# Mutations in a nanobody designed against ribosomal protein bL9

The target was the bacterial large ribosomal subunit protein bL9.

Target sequence: MKVILCENVPNLGEMGSTVKVAEGYARNYLLPRKMAVPAESDSAKQIEHEMRIIKRREEKHRAEMTELAKKIEALTIEFTMRAGEEDKLFGSVTAAQIAEGLAEKGYQVDRKNIHIEEPIRTLGIFTVPAKLAKGVEANIKVWVKKLEEEATE

Starting nanobody, numbered sequentially along the chain: QVQLQESGGGTVQPGGSLKLSCSAAPELTSSIRVLGWFRQAPGQEREFVAGIFRSDDATYYADSVKGRFTISRDNAMNAVYLQMNSVKAEDTAVYYCAASSRTNMNLSHRDWAYWGQGTQVTVSS

Folding the sequences together gives this model.
């Protein structure tokens, strides 16, 4: 018997998917609990329509975020910081600082979506991934330069 | 033993052009993440000139050479190039090809694991 799921069912499928199940399982468990509807019902057609609309919106959003990723990947976010021996920073570059640098360039990226795998504690140019949407990442170039301090008198 | 080999050095007049080449030994192909050029003038430390990421070909230049030098590479040949244009007397140095297995590009020579023997570039009238 073919049914369309009204909710995510573990080991069976996601909401909106069509699955073939034993008639007893459908009649005695899924249908009475309103966890699924018969595939040829009016309720099934409504669910399919709504899922198509949701999927289309997600695809549009993902495409928009892909274009944004290209713009972000064309940037290099620079930091001038004090460094000691062996080019080690006295601190580190954080996700919050990278988010602030992006904001100064006109791009709003939540710091929670900026993933620094290892702390940035040395000079150099680093690639830091940011998640913009499901399946869309931007690789941010971060350049940590040495602060050249003037001698004080 | 890991080997990088430079070529193309020589004497060039101020305002002239020169192209340096560097090839990496075949066994380096899978381990190299960053390629670059450094230079050393007499009595000075090796200084960063230019670098390129193998992953996306992003390039970075020292301020002293930006707009005059171009780094490029040939993925099939495992080679990196430095096109030097509008050269100046201060560009006179031994130029070193360098490679790194790290994912970051360090402007200091300290973290680069692989080096060539160097090629002399002399800018004179």
């Amino acid at each position: 018997m073919k049914v369309i799921l009204c909710e995510n069912v573990p080991n069976l499928g996601e909401m909106g998917s069509t699955v073939k199940v034993a008639e007893g399982y459908a009649r005695n468990y899924l249908l009475p609990r309103k966890m699924a509807v018969p595939a040829e019902s009016d309720s099934a057609k409504q669910i399919e329509h709504e899922m198509r609309i949701i999927k289309r919106r997600e695809e549009k959003h993902r495409a928009e975020m892909t274009e944004l990723a290209k713009k972000i990947e064309a940037l290099t976010i620079e930091f001038t910081m004090r460094a000691g021996e062996e080019d080690k920073l006295f601190g580190s570059v954080t996700a919050a600082q990278i988010a602030e640098g992006l904001a100064e360039k006109g791009y709003q990226v939540d710091r929670k979506n900026i993933h620094i795998e290892e702390p940035i504690r040395t000079l150099g140019i680093f690639t830091v991934p940011a998640k913009l949407a499901k399946g869309v990442e931007a690789n941010i170039k971060v350049w940590v330069k040495k602060l050249e301090e003037e001698a004080t008198e | 033993q890991v080997q990088l080999q430079e070529s193309g050095g020589g004497t060039v007049q101020p305002g002239g052009s020169l192209k340096l080449s560097c090839s990496a030994a075949p066994e380096l192909t899978s381990s190299i993440r960053v390629l670059g050029w450094f230079r050393q003038a007499p009595g000075q430390e090796r200084e960063f000139v230019a670098g390129i990421f193998r992953s996306d070909d992003a390039t970075y230049y020292a301020d002293s050479v930006k707009g005059r030098f171009t780094i490029s590479r040939d993925n099939a040949m495992n080679a990196v190039y430095l096109q030097m244009n509008s050269v100046k007397a201060e560009d006179t140095a031994v130029y070193y090809c360098a490679a790194s297995s790290r994912t970051n590009m360090n402007l200091s020579h300290r973290d680069w694991a692989y080096w060539g023997q160097g090629t002399q570039v002399t800018v004179s009238s």

All structures were predicted, and the binding outcomes were computed from them rather than measured.

1. With the starting design as the baseline, S100D and M105I raised predicted affinity. In CDR3, Ile105 kept methionine's backbone hydrogen bond and packing with target Ile125, while position 100 made no stable contact before or after. Binder Leu107 traded its contact with target Trp143 for packing and a backbone hydrogen bond with target Leu123, and binder Ser108 lost its hydrogen bond to target Asp87. The β-branched isoleucine may have favored an extended backbone suited to such pairing, although neither mutation was tested alone. This variant became the parent.

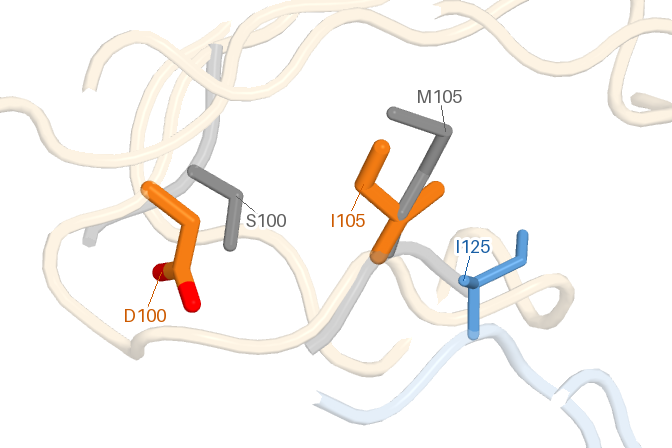
M105I and S100D with target Ile125, showing old side chains in gray, new ones in orange and the target in blue. In every panel, a dashed line is a polar contact in that particular model; a bond that most other predictions lack is treated as absent in the text.

2. The F53Y/A58Y variant showed far poorer predicted binding. In the parent's CDR2, Phe53 lay against target Ile125 and Lys141, and Ala58 only grazed that lysine. Two larger side chains may have crowded this surface, but the variant could not be placed reliably on the target. The parent was retained.

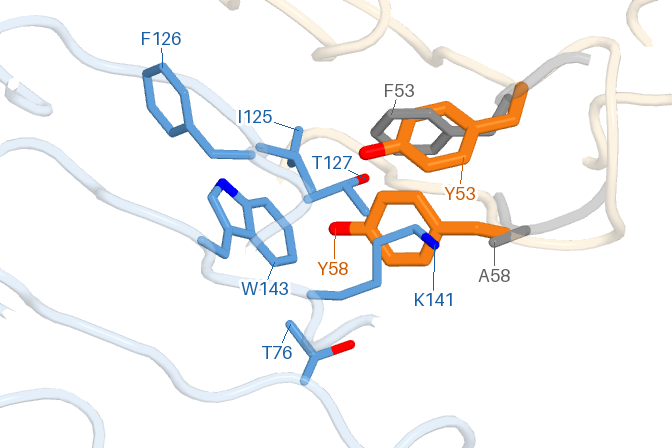
F53Y and A58Y overlaid on the parent's pose, near target Ile125, Thr127, Lys141 and Trp143.

3. Checked in silico, Y60D with S108R looked like a major downgrade and was dropped. The parent's CDR2 Tyr60 hydrogen-bonded to target Thr76 and rested against it, Ile125 and Trp143, while binder Ser108 touched target Asp87. No dependable complex emerged. Replacing an aromatic ring with a short, charged side chain on a largely hydrophobic patch was a plausible cause.

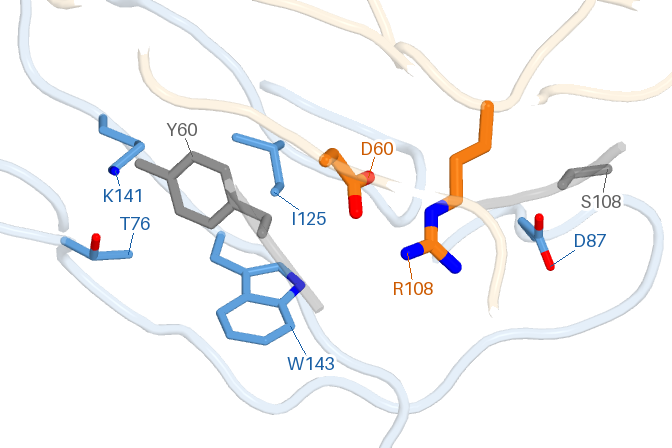
Y60D and S108R with target Thr76, Asp87, Ile125 and Trp143.

4. The Y60K/N106Y mutant was expected to bind much less avidly than the parent and was discarded. Lysine could not reproduce the flat ring of binder Tyr60, and tyrosine added bulk where CDR3 Asn106 had skimmed target Thr122, Leu123 and Gly124. With the binding geometry uncertain, either mutation could have been responsible.

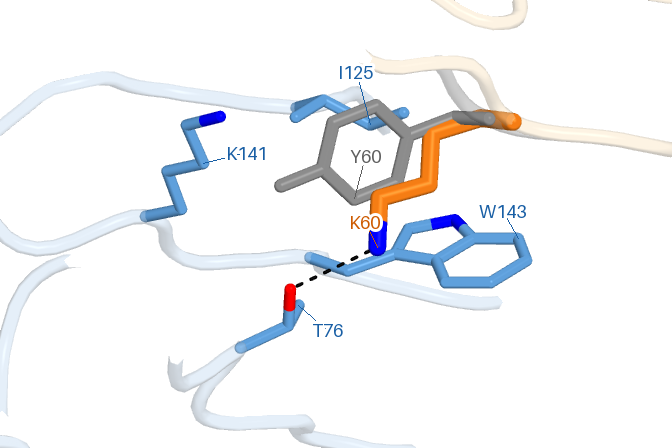
Y60K with target Thr76, Ile125, Lys141 and Trp143.

5. When the binder took on Y60W and L107F, its predicted engagement was severely impaired. Binder Leu107 had fitted against target Leu123 and Gly124, and binder Tyr60 had bonded to target Thr76 through a polar contact. Both replacements were larger, suggesting that hydrophobic character could not substitute for fit, but no reliable pose was available to confirm this. The parent stood.

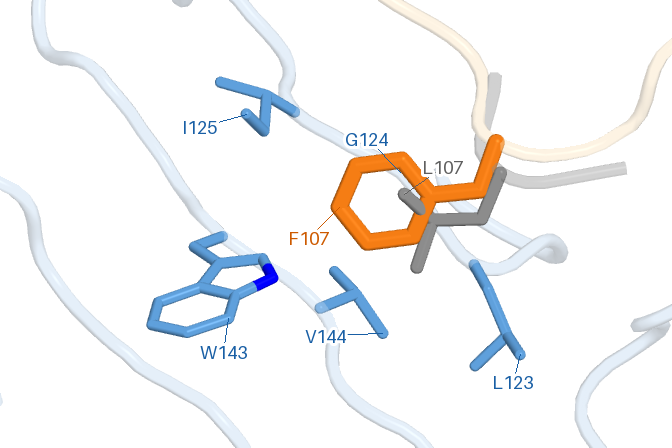
L107F with target Leu123, Gly124, Ile125 and Trp143.

6. Relative to the parent, N104Y and N106I lowered predicted affinity, and the pair was not kept. In CDR3, Tyr104 lay against target Phe126 as asparagine had, and position 106 still only brushed target Thr122, Leu123 and Gly124. These unchanged contacts did not explain the decline.

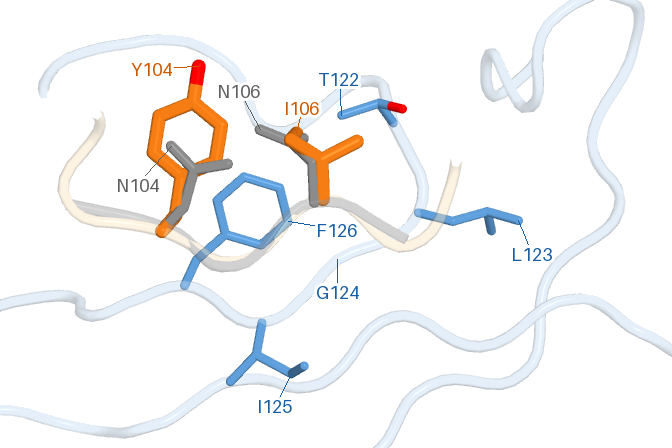
N104Y and N106I beside the target stretch from Thr122 to Phe126.

7. The A58S/S108K variant showed much poorer computed binding and was set aside. It added a hydroxyl near target Lys141 and a long, positive side chain where binder Ser108 had met target Asp87. Lysine might have complemented that acidic residue, but the model settled on no convincing arrangement, leaving the loss unexplained.

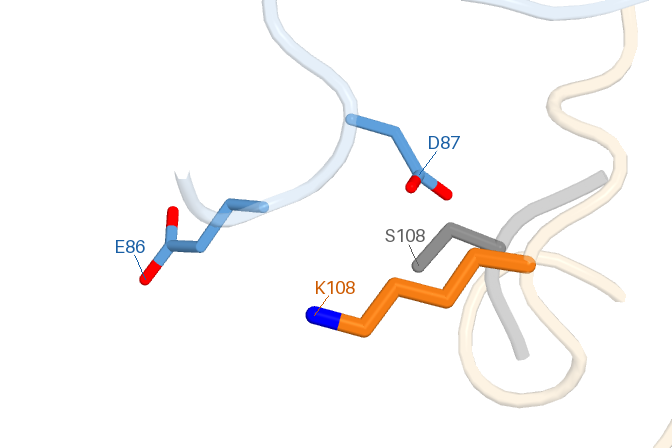
S108K with target Glu86 and Asp87.

8. In silico, Y60S with T103I appeared to be a steep downgrade, so the parent remained. Serine removed the ring that had covered target Ile125 and Trp143, whereas CDR3 Thr103 had made only glancing contact with target Thr127. The new contacts could not be assigned. Every replacement of binder Tyr60 had accompanied a large loss, which pointed to its importance, although each came with a second mutation.

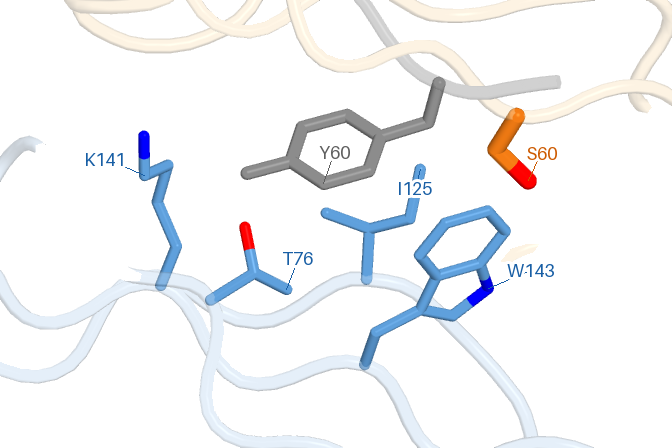
Y60S with target Thr76, Ile125, Lys141 and Trp143.

9. The I105V/S108H mutant was predicted to bind far less avidly than the parent and was rejected. Valine kept the β-branch but offered less surface to target Ile125, while histidine introduced a ring near target Asp87. Looser packing or crowding was possible, but the modelled complex was too uncertain to distinguish them.

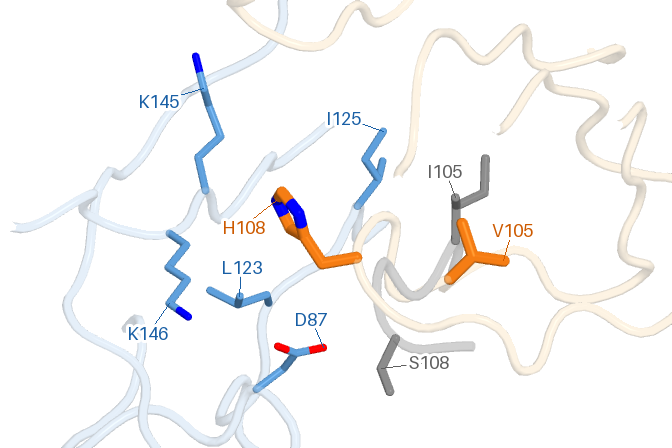
I105V and S108H with target Asp87, Leu123 and Ile125.

10. With F53V and I105M, the binder's expected engagement was greatly impaired, and neither mutation was kept. Valine removed the ring lying on target Ile125 and Lys141, and no trustworthy pose resulted. Because binder Met105 had supported an interface in the starting design, loss of binder Phe53 seemed the likelier cause, though the reversion may have contributed.

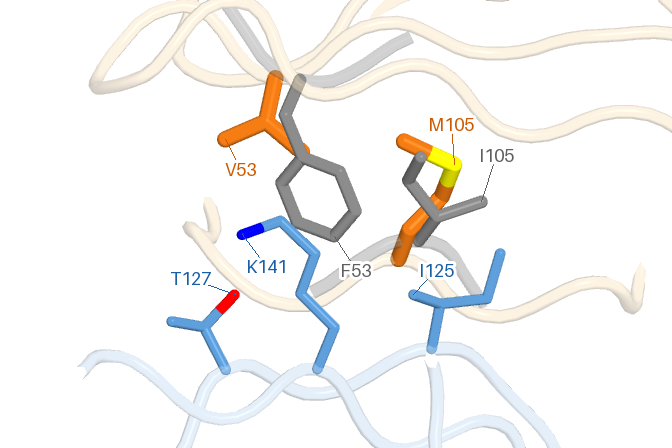
F53V and I105M with target Ile125, Thr127 and Lys141.

11. Against the parent, N106I and D111Y raised predicted affinity. Binder Ile106 packed against target Thr122 and Phe126, where asparagine had made only marginal contact, and binder Asn104 gained a hydrogen bond to the backbone of target Thr127. CDR3 position 111 had no lasting contact in either form. N106I had not packed this way in round 6, so its value probably depended on the surrounding loop. Both mutations were carried forward.

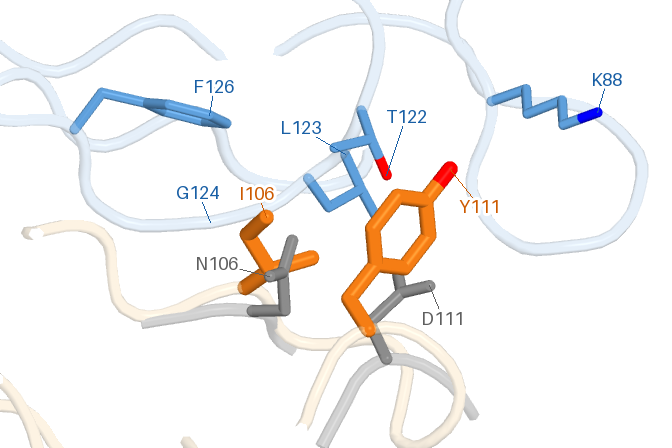
N106I and D111Y with target Lys88, Thr122, Leu123, Gly124 and Phe126.

12. The F53Y/I106V variant showed poorer modelled binding and was not adopted. Binder Tyr53 preserved phenylalanine's packing and added hydrogen bonds to target Thr127 and the backbone of target Ile125. However, the shorter binder Val106 kept target Phe126 but lost Thr122, and binder Leu107 lost target Gly124. The reduced packing, or the cost of desolvating a hydroxyl, may have outweighed the new bonds.

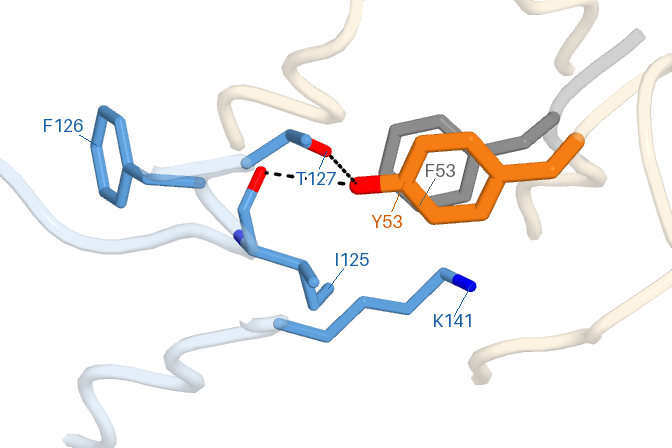
F53Y with target Ile125, Phe126, Thr127 and Lys141.

13. Assessed in silico, I32T with S108R looked like an upgrade. Binder Ser108 had only skirted target Glu86 and Asp87, whereas arginine lay against Glu86 and formed a salt bridge with it, while binder Arg110 lost its packing there. CDR1 position 32 made no persistent contact with either side chain. Charge pairing was the likelier explanation, though it was not isolated, and the result suggested that Y60D had been the main liability in round 3. This variant became the parent.

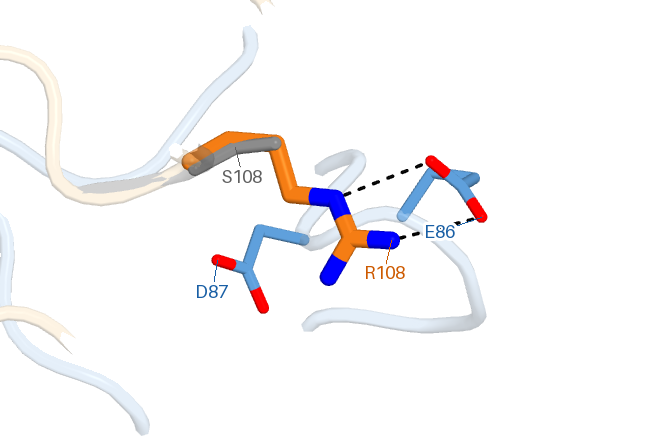
S108R with target Glu86 and Asp87.

14. The F53P/I106L mutant was expected to bind far less avidly than the parent and was discarded. Binder Pro53 gave up the contacts with target Ile125 and Lys141, and binder Leu106 retained target Phe126 but not Thr122. Although binder Tyr111 now reached that threonine, hydrogen bonds from binder Tyr60 to target Thr76 and from the binder Thr103 backbone to target Thr127 disappeared. Besides removing an aromatic ring, proline may have distorted CDR2.

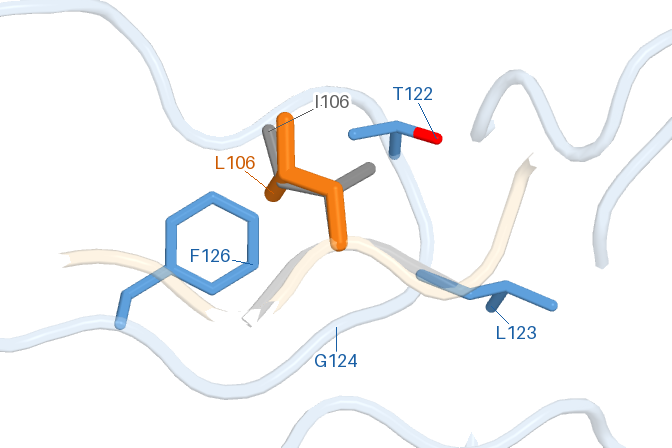
I106L with target Thr122, Leu123, Gly124 and Phe126.

15. When the binder took on A58V and R108H, its predicted engagement was impaired. Binder Val58, like alanine, scarcely reached target Lys141. Binder His108 touched target Glu86 and Asp87 but lacked arginine's salt bridge, as might be expected of a shorter, mostly neutral side chain. New packing of binder Arg110 on target Glu86 and binder Tyr111 on target Thr122 apparently did not compensate. The parent was retained.

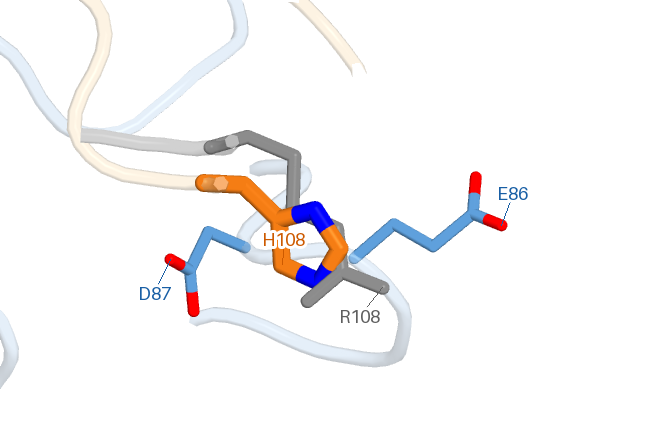
R108H with target Glu86 and Asp87.

The best design came from round 13 and carried I32T, S100D, M105I, N106I, S108R and D111Y. Its interface was modelled with confidence, and its predicted binding was far better than that of the starting design.

Final sequence: QVQLQESGGGTVQPGGSLKLSCSAAPELTSSTRVLGWFRQAPGQEREFVAGIFRSDDATYYADSVKGRFTISRDNAMNAVYLQMNSVKAEDTAVYYCAADSRTNIILRHRYWAYWGQGTQVTVSS

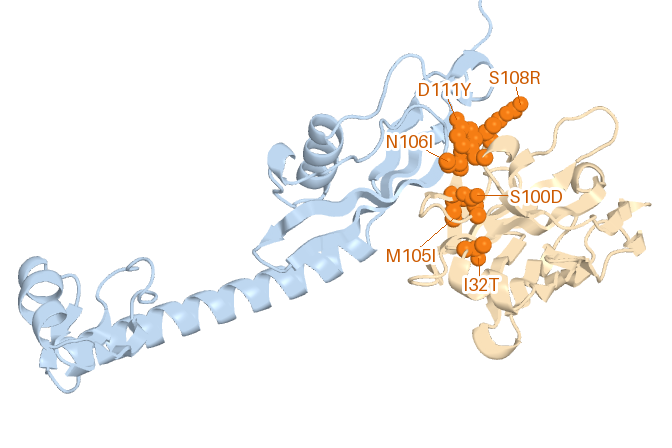
The final complex, with the target in pale blue, the binder in pale orange and side chains that differ from the start as orange spheres.

The predictions favored a binder that covered target Ile125 and its neighbors with both CDR2 and CDR3. In CDR2, this meant aromatic Phe53 against target Ile125 and Lys141, acidic Asp56 paired with that lysine, and Tyr60 bonded to target Thr76 and resting on target Ile125 and Trp143. In CDR3, hydrophobic Ile105 and Leu107 paired backbone to backbone with target Ile125 and Leu123, and Ile106 spanned target Thr122 and Phe126. Binder Thr103 and Asn104 added hydrogen bonds to target Thr127, and the long, positive binder Arg108 and Arg110 formed salt bridges with target Glu86.

The predictions disfavored variants that replaced binder Phe53 or Tyr60, enlarged Leu107, exchanged either isoleucine at 105 or 106, or placed lysine or histidine at 108. Because all mutations came in pairs, these preferences at single positions remained inferences.